Researcher: The target is a phasin protein from Erythrobacteraceae: MDIPTPRFTKPAGQEPRDTSSKLSRQWTAVQDAGQAVAMMAGLAPEKPNSKIRNFPALIKDVEGWRLELAKSHITDMAAMMQPGVAALLAVNARGQDATAAALTLWREYHATREAVLALLPESGKMGPPRSA

The starting nanobody is: QVQLQESGGGLVQAGGSLRLSCATSTHLSNILIIAWFRQAPGKEREFVAVLGLVGGSTDYANSVKNRFTISRDNAKNTVYLQMNSLKPEDTAVYYCAALLPPRSYGSRSELDNWGQGTQVTVSS

Structure prediction before any mutation:
Amino acid sequence: MDIPTPRFTKPAGQEPRDTSSKLSRQWTAVQDAGQAVAMMAGLAPEKPNSKIRNFPALIKDVEGWRLELAKSHITDMAAMMQPGVAALLAVNARGQDATAAALTLWREYHATREAVLALLPESGKMGPPRSA
Amino acid sequence: QVQLQESGGGLVQAGGSLRLSCATSTHLSNILIIAWFRQAPGKEREFVAVLGLVGGSTDYANSVKNRFTISRDNAKNTVYLQMNSLKPEDTAVYYCAALLPPRSYGSRSELDNWGQGTQVTVSS
């Protein structure tokens, strides 16, 4: 779907490090929360996804409406996941089973995460990651 | 299996500050989440703050936002709760709890590792 490209002010090129760095930290925090929620739901560990790991590098190549949509999705994930984790922990603290609620939250997180990943280019190194 | 020990509680006047510590018996890298809860007499234990130790995510109960800050010192295997602008309503026993990775396939993570608690008393 094409949406009109807002006249992006050039500062995106000048101050993008601050915005991109903040977005990457928010992304990492949301993945941290997602992992905890998956484990509280009893889900099997996911296979590694290079786009998730490489997000800080990949997001630098995203601009325009894709960047704004990614920001929106990550903001929505953070707004949902952080209080959601707190609520699940409170259920656990009462000795109650949080599995169904954790699974519901994880499904929302997963769907939104996949929407963000679809906005990213393929790996910048054009192959398997090798930063190890 | 992880042992947690809180410290730093005490008596303080309203408006004052305290820093609680949660020392763990294992490296913080082995823990998914450290959370703080508190329990006032006659009340249920309530959530205060949470720190995701992998990615550094934090969240706070609305009653303590902008007054409490959770942080970590990896070298000391310790998580801190800095409590500023304390109110009499903050009086409680404060507990830290740890969420660990599940032990085996098919199991799930639960908050089943708790400290003994530290008393915080805020006088008017």

Numbering each chain sequentially, how does it sit?

Modeller: Every structure and binding effect here comes from computation, not experiment. The binder covers a mostly helical surface. Its framework residues Phe37, Phe47 and Trp114 lie over target Ala86, Leu89, Ala90 and Ala93. CDR2 hydrogen-bonds to target Asp32, while CDR1 and CDR3 gather around target Met39.

Researcher: Binder Leu53 and Val54 graze target Asp32, while the backbones of binder Gly56 and Ser109 bond to target Asp32 and Met39, respectively. Is L53T/V54I/G56A/S109T better, worse or the same as the start?

Modeller: Far worse, by prediction, with no reliable pose. Extra methyl groups at 56 and 109 might strain those bonds, but no mutation is isolated.

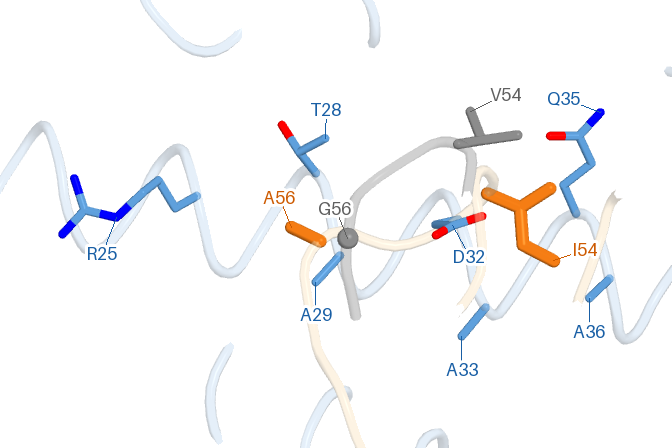
V54I/G56A overlaid on the earlier pose near target Asp32, with old side chains gray, new ones orange and target residues blue. Dashes in these pictures mark polar contacts in a single prediction; the text follows the consensus of the predictions, so the two can differ.

Researcher: In CDR2, Asp59 rests against target Gln82. Is D59H deleterious?

Modeller: Yes, severely, in the prediction. No dependable pose emerges, so contacts cannot explain why.

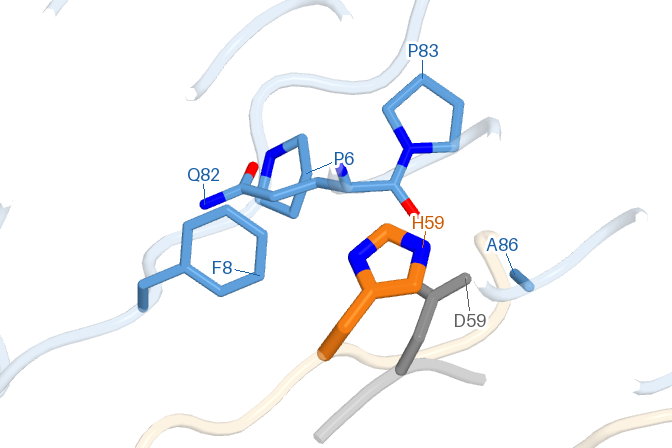
D59H beside target Gln82 and Pro83.

Researcher: In CDR3, Leu99 touches target Met40, and Ser109 holds target Met39. Should L99K/S109Y keep, gain or lose binding?

Modeller: It is expected to lose heavily, and its placement is uncertain. A charge and a bulky ring may suit these nonpolar methionines poorly.

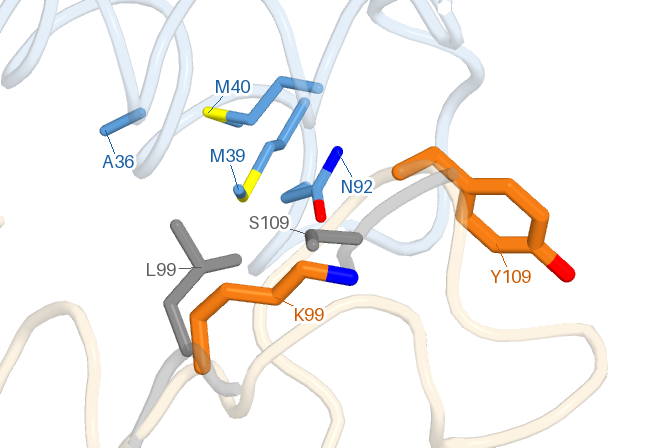
L99K/S109Y overlaid on the earlier pose near target Met39 and Met40.

Researcher: CDR1's Ile33 contacts target Ala36 and Leu89, and CDR3's Pro101 brushes target Met39. Can I order I33L/P101K without losing binding?

Modeller: No, predicted binding drops sharply, leaving no clear pose. Losing proline's rigidity could matter, as could the altered branching at 33.

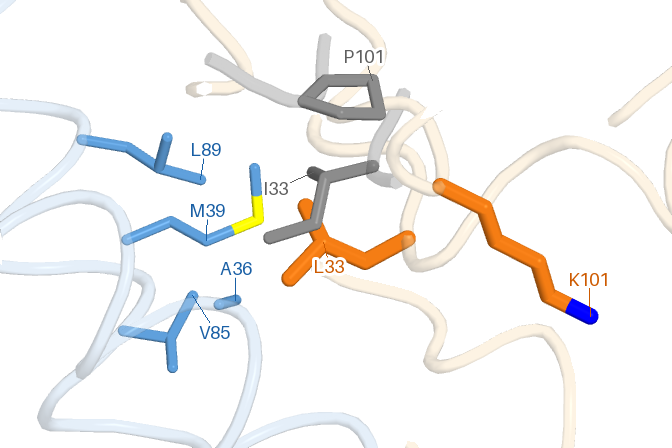
I33L/P101K near target Ala36, Met39 and Leu89.

Researcher: CDR1's Leu32 leans on target Met39, and binder Asp59 on target Gln82. L32Q/D59E: keep or toss?

Modeller: Keep; modelled binding improves, making this the running best. Binder Gln32 spans target Gln35, Ala36 and Met39, Glu59 retains target Gln82, and binder Pro101 settles against target Met39. Glutamine may suit that partly polar patch, though two mutations came together.

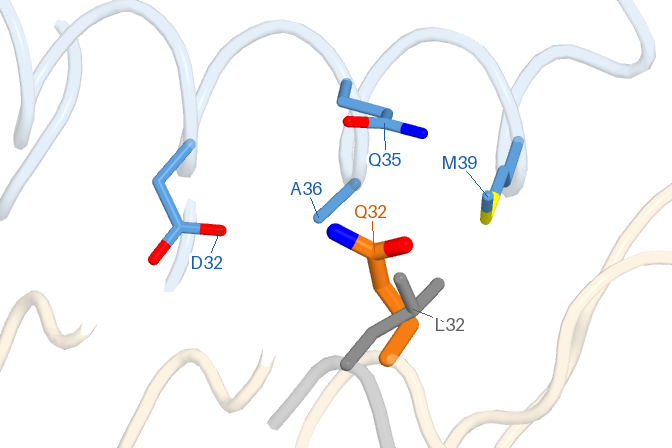
L32Q beside target Gln35, Ala36 and Met39.

Researcher: Binder Ile33 meets target Ala36 and Leu89, and binder Leu53 skims target Asp32. Evaluate the effect of I33G/L53N on affinity.

Modeller: Predicted affinity decreases, and the pose changes. Binder Gly33 has no lasting contact, and Asn53 grazes target His73. Removing a hydrophobic side chain at 33 may loosen the original seating.

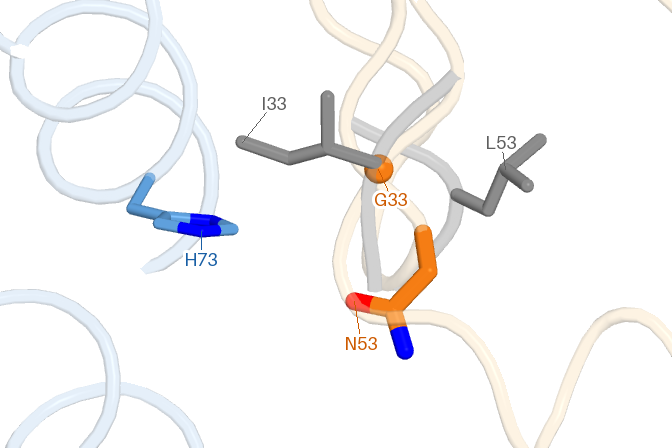
I33G/L53N near target His73, with the old binder overlaid on the new pose.

Researcher: Binder Ala35 brushes target Leu89, the Gly55 and Gly56 backbones bond to target Asp32, and Glu59 meets target Gln82. How does A35I/G55R/G56K/E59D compare with the running best?

Modeller: Far worse, as computed, with no trustworthy pose. Positive charges might seem suited to an aspartate, but this turn may need glycine's flexibility.

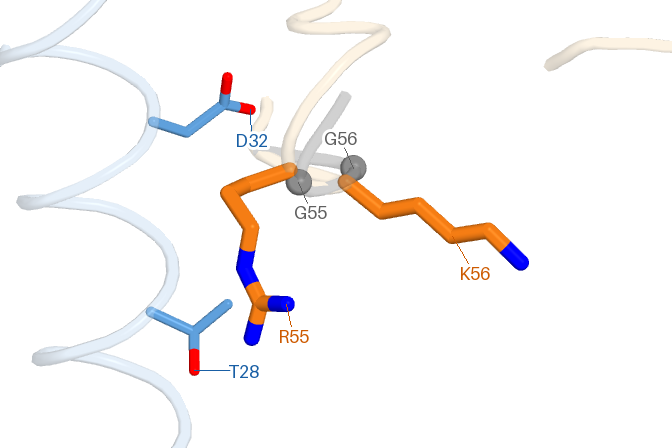
G55R/G56K overlaid on the earlier pose near target Thr28 and Asp32.

Researcher: Binder Gln32 covers target Gln35, Ala36 and Met39. Is reverting it alone, Q32L, deleterious?

Modeller: Yes, the predicted loss is large, and the pose becomes uncertain. This candidate is just the start plus D59E, suggesting that the earlier gain needed glutamine.

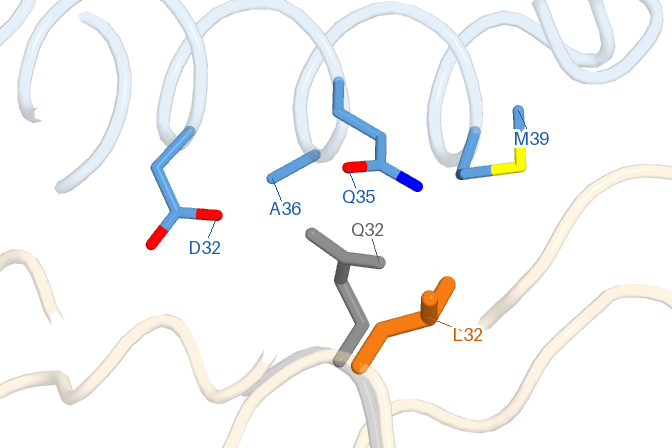
Q32L beside target Gln35, Ala36 and Met39.

Researcher: Binder Ser109 pairs backbone to backbone with target Met39. Should S109T keep, gain or lose binding?

Modeller: It is expected to lose binding. The bond and packing both survive, so the contacts leave this unexplained; threonine's branching may fit less comfortably.

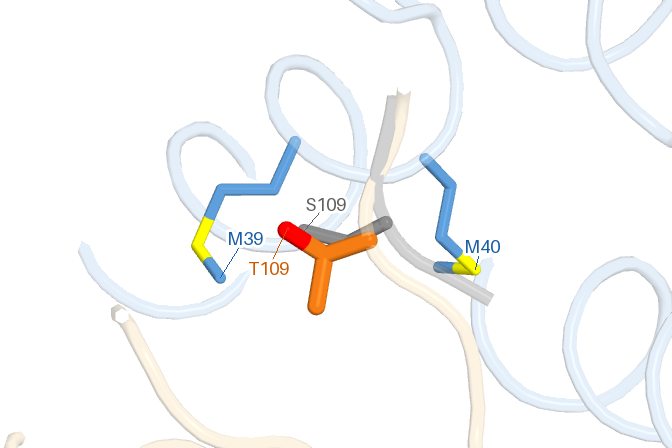
S109T beside target Met39 and Met40.

Researcher: In CDR3, Tyr105 lacks a steady partner, Gly106 grazes target Gly42, Arg108 salt-bridges target Asp97 and bonds to target Thr99, and Ser109 holds target Met39. Can I safely order Y105F/G106L/R108Y/S109N?

Modeller: No, computed binding falls steeply, without a credible pose. Replacing Ser109 is one suspect among four.

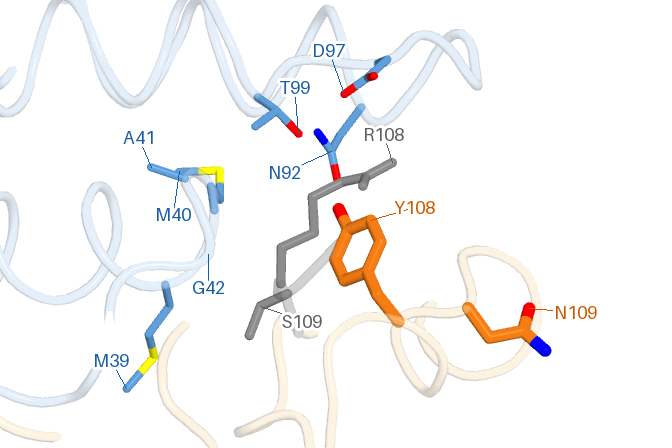
R108Y/S109N overlaid on the earlier pose near target Met39, Asp97 and Thr99.

Researcher: Binder Ser107 skims target Gly42, beside Arg108 and its salt bridge. S107D/R108P: keep or toss?

Modeller: Either; predicted binding is about the same, and the running best stays. Binder Asp107 makes only glancing contacts, while Pro108 nestles against target Ala41, Gly42 and Thr99. That packing may offset the lost salt bridge.

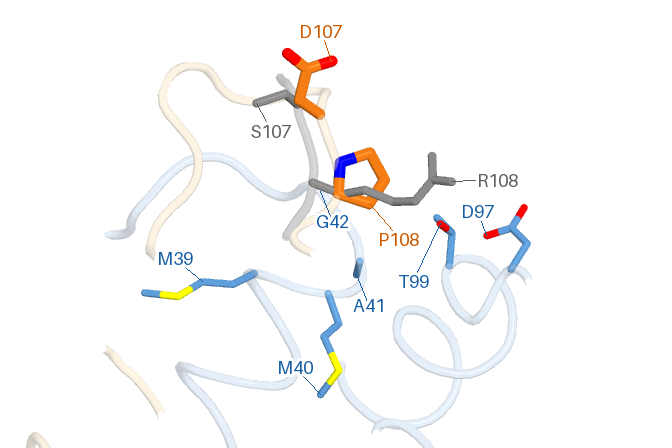
S107D/R108P near target Ala41, Gly42, Asp97 and Thr99.

Researcher: Binder Gln32 lies along target Gln35, Ala36 and Met39, and CDR2's Gly52 just reaches target Asp32. Evaluate Q32E/G52N.

Modeller: Modelled affinity decreases greatly, with no settled pose. The new glutamate might be repelled by target Asp32, although asparagine could also contribute.

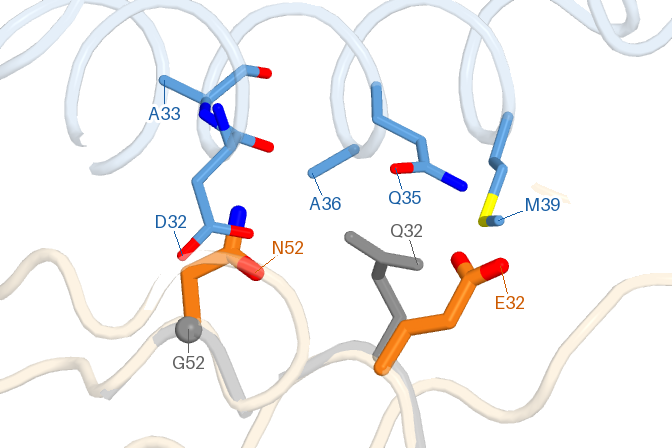
Q32E/G52N overlaid on the earlier pose near target Asp32 and Gln35.

Researcher: Binder Gln32 has those same partners, Val54 brushes target Asp32 and Gln35, and binder Ile34 and Tyr105 touch nothing consistently. Is Q32L/I34V/V54R/Y105P better, worse or the same?

Modeller: Far worse, by prediction. Binder Leu32 keeps only target Met39, Arg54 merely grazes the helix, and Pro101 loses its packing. Thinner coverage there may contribute.

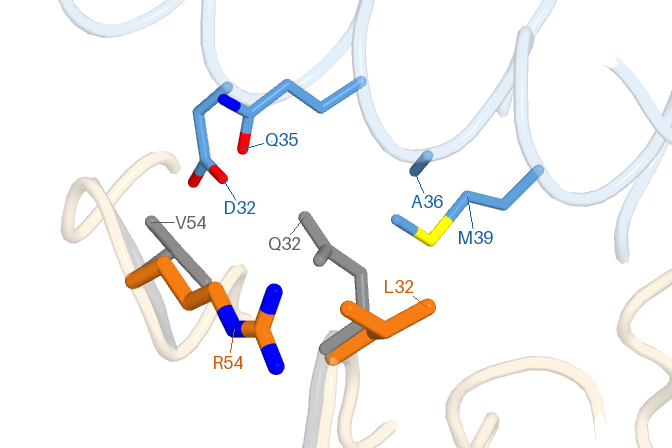
Q32L/V54R near target Asp32, Gln35 and Met39.

Researcher: Again take binder Gln32, against that helix, and Gly52, at the edge of target Asp32. Is Q32L/G52S deleterious?

Modeller: Yes, as modelled. The binder relocates, its Ser52 touching target Leu69 and bonding to target His73, its Leu32 skimming target Ala118. Serine apparently cannot preserve the original seating without glutamine.

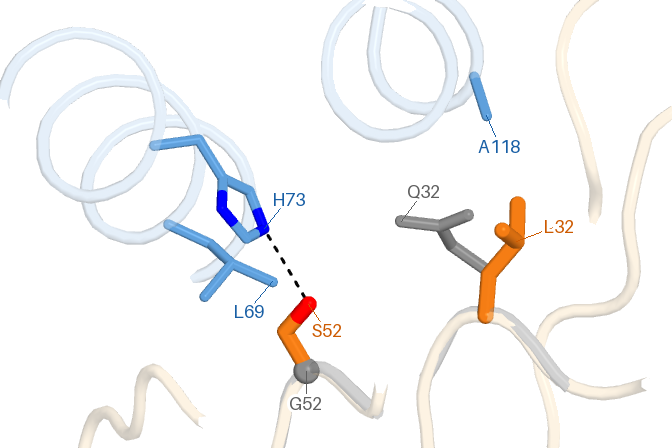
Q32L/G52S near target Leu69, His73 and Ala118, with the old binder overlaid on the new pose.

Researcher: Binder Gly55 bonds through its backbone to target Asp32, on the helix that binder Gln32 contacts. Should Q32H/G55R keep, gain or lose binding?

Modeller: A large loss is expected, and the pose is unresolved. Both candidates containing G55R fare badly, hinting that glycine matters, though neither isolates it.

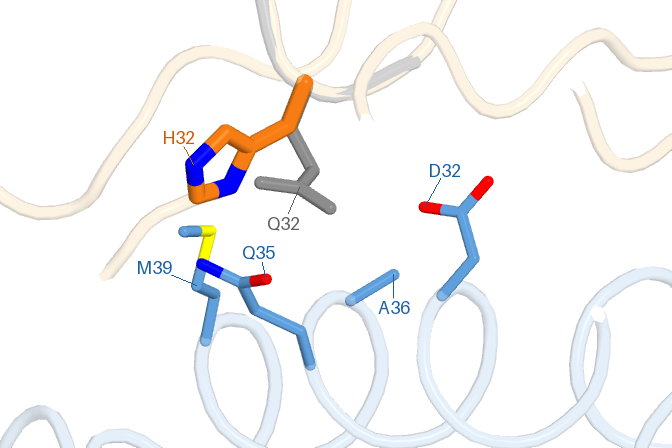
Q32H overlaid on the earlier pose near target Gln35 and Met39.

Researcher: Binder Gln32 and Ile33 share target Ala36, Gly52 skims target Asp32, and Glu59 meets target Gln82. Can I order Q32L/I33L/G52Y/E59H without losing binding?

Modeller: Yes, predicted binding improves, and this becomes the running best. Binder Tyr52 lies against target Asp32, Ala33 and Val85, and His59 against target Gln82 and Pro83. Binder Leu32 keeps target Met39 and Leu33 keeps target Leu89, while binder Val50 and Pro101 lose their packing. The other three new residues all appeared in losing candidates, so tyrosine's ring may compensate by bridging two helices, but its effect is not isolated.

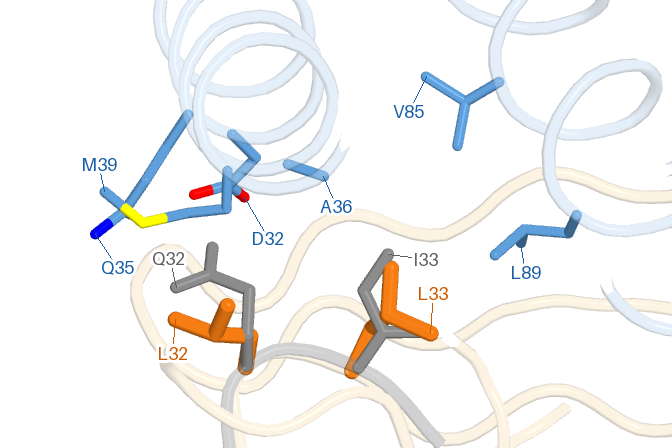
Q32L/I33L near target Ala36, Met39 and Leu89.

Researcher: Binder Ser109 still pairs with the backbone of target Met39. S109N: keep or toss?

Modeller: Toss; computed binding worsens greatly. Asparagine bonds to that backbone, but the backbone-to-backbone pairing disappears. Binder Leu99 also loses target Met40, and Arg108 its bond to target Thr99, suggesting that the larger side chain shifts CDR3.

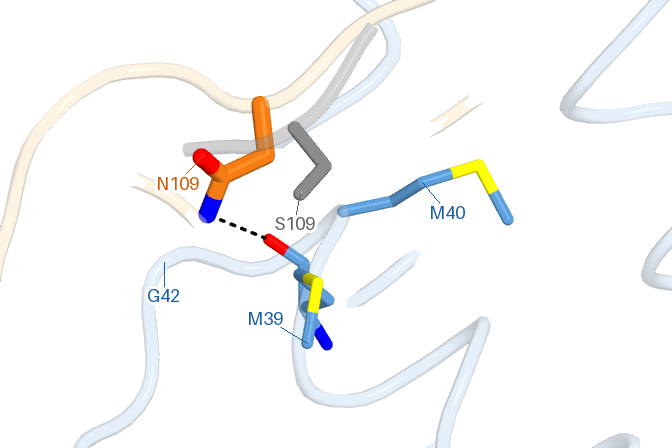
S109N beside target Met39, Met40 and Gly42.

Researcher: CDR3's Glu110 only brushes target Asn92. Evaluate E110G.

Modeller: Predicted affinity increases, and the mutation is carried forward. Glycine still only brushes target Asn92, but binder Tyr105 now rests on target Pro45. Added flexibility or the removed charge may let the loop settle.

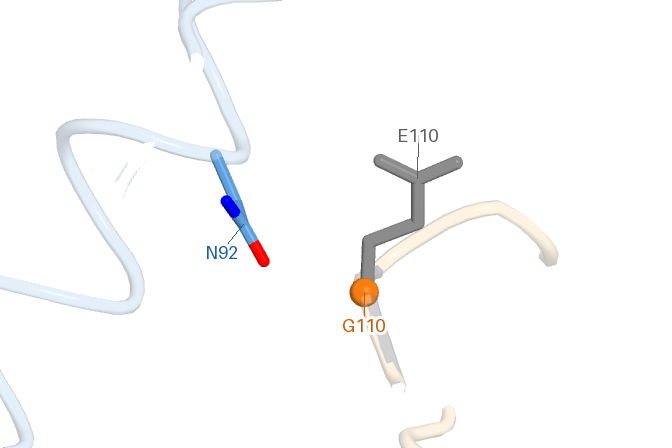
E110G beside target Asn92.

Researcher: Which design is best overall?

Modeller: The start plus I33L/G52Y/D59H/E110G, predicted to bind far better than the original, with a confidently modelled interface: QVQLQESGGGLVQAGGSLRLSCATSTHLSNILLIAWFRQAPGKEREFVAVLYLVGGSTHYANSVKNRFTISRDNAKNTVYLQMNSLKPEDTAVYYCAALLPPRSYGSRSGLDNWGQGTQVTVSS

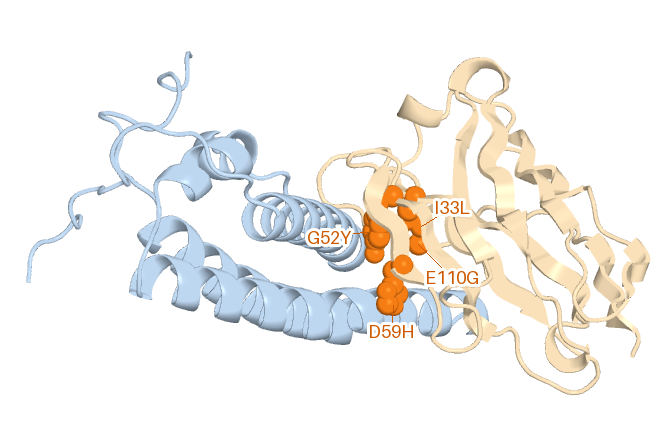
The final complex, with the target pale blue, the binder pale orange and side chains differing from the start as orange spheres.

Researcher: What does this target want from a binder?

Modeller: The predictions favor hydrophobic cover from binder Leu33, Phe37, Phe47, Leu111 and Trp114 around target Ala86, Leu89 and Ala93, and from binder Leu32, Leu99 and Pro102 around target Met39 and Met40. Near target Asp32, they favor an aromatic binder Tyr52, with hydrogen bonds from binder Gly55 and Ser57. In CDR3, they prefer a small serine at 109 and glycine at 110, while Arg108's salt bridge appears replaceable.

They argue against enlarging binder Ser109 and, less certainly, against replacing Gly55 or Gly56, stripping the side chain from 33, or putting charge at 32 or 99. Context matters too: glutamine beats leucine at binder position 32 alongside Gly52 and Glu59, and His59 fails alone, yet Leu32 and His59 both belong to the favored combination with Leu33 and Tyr52.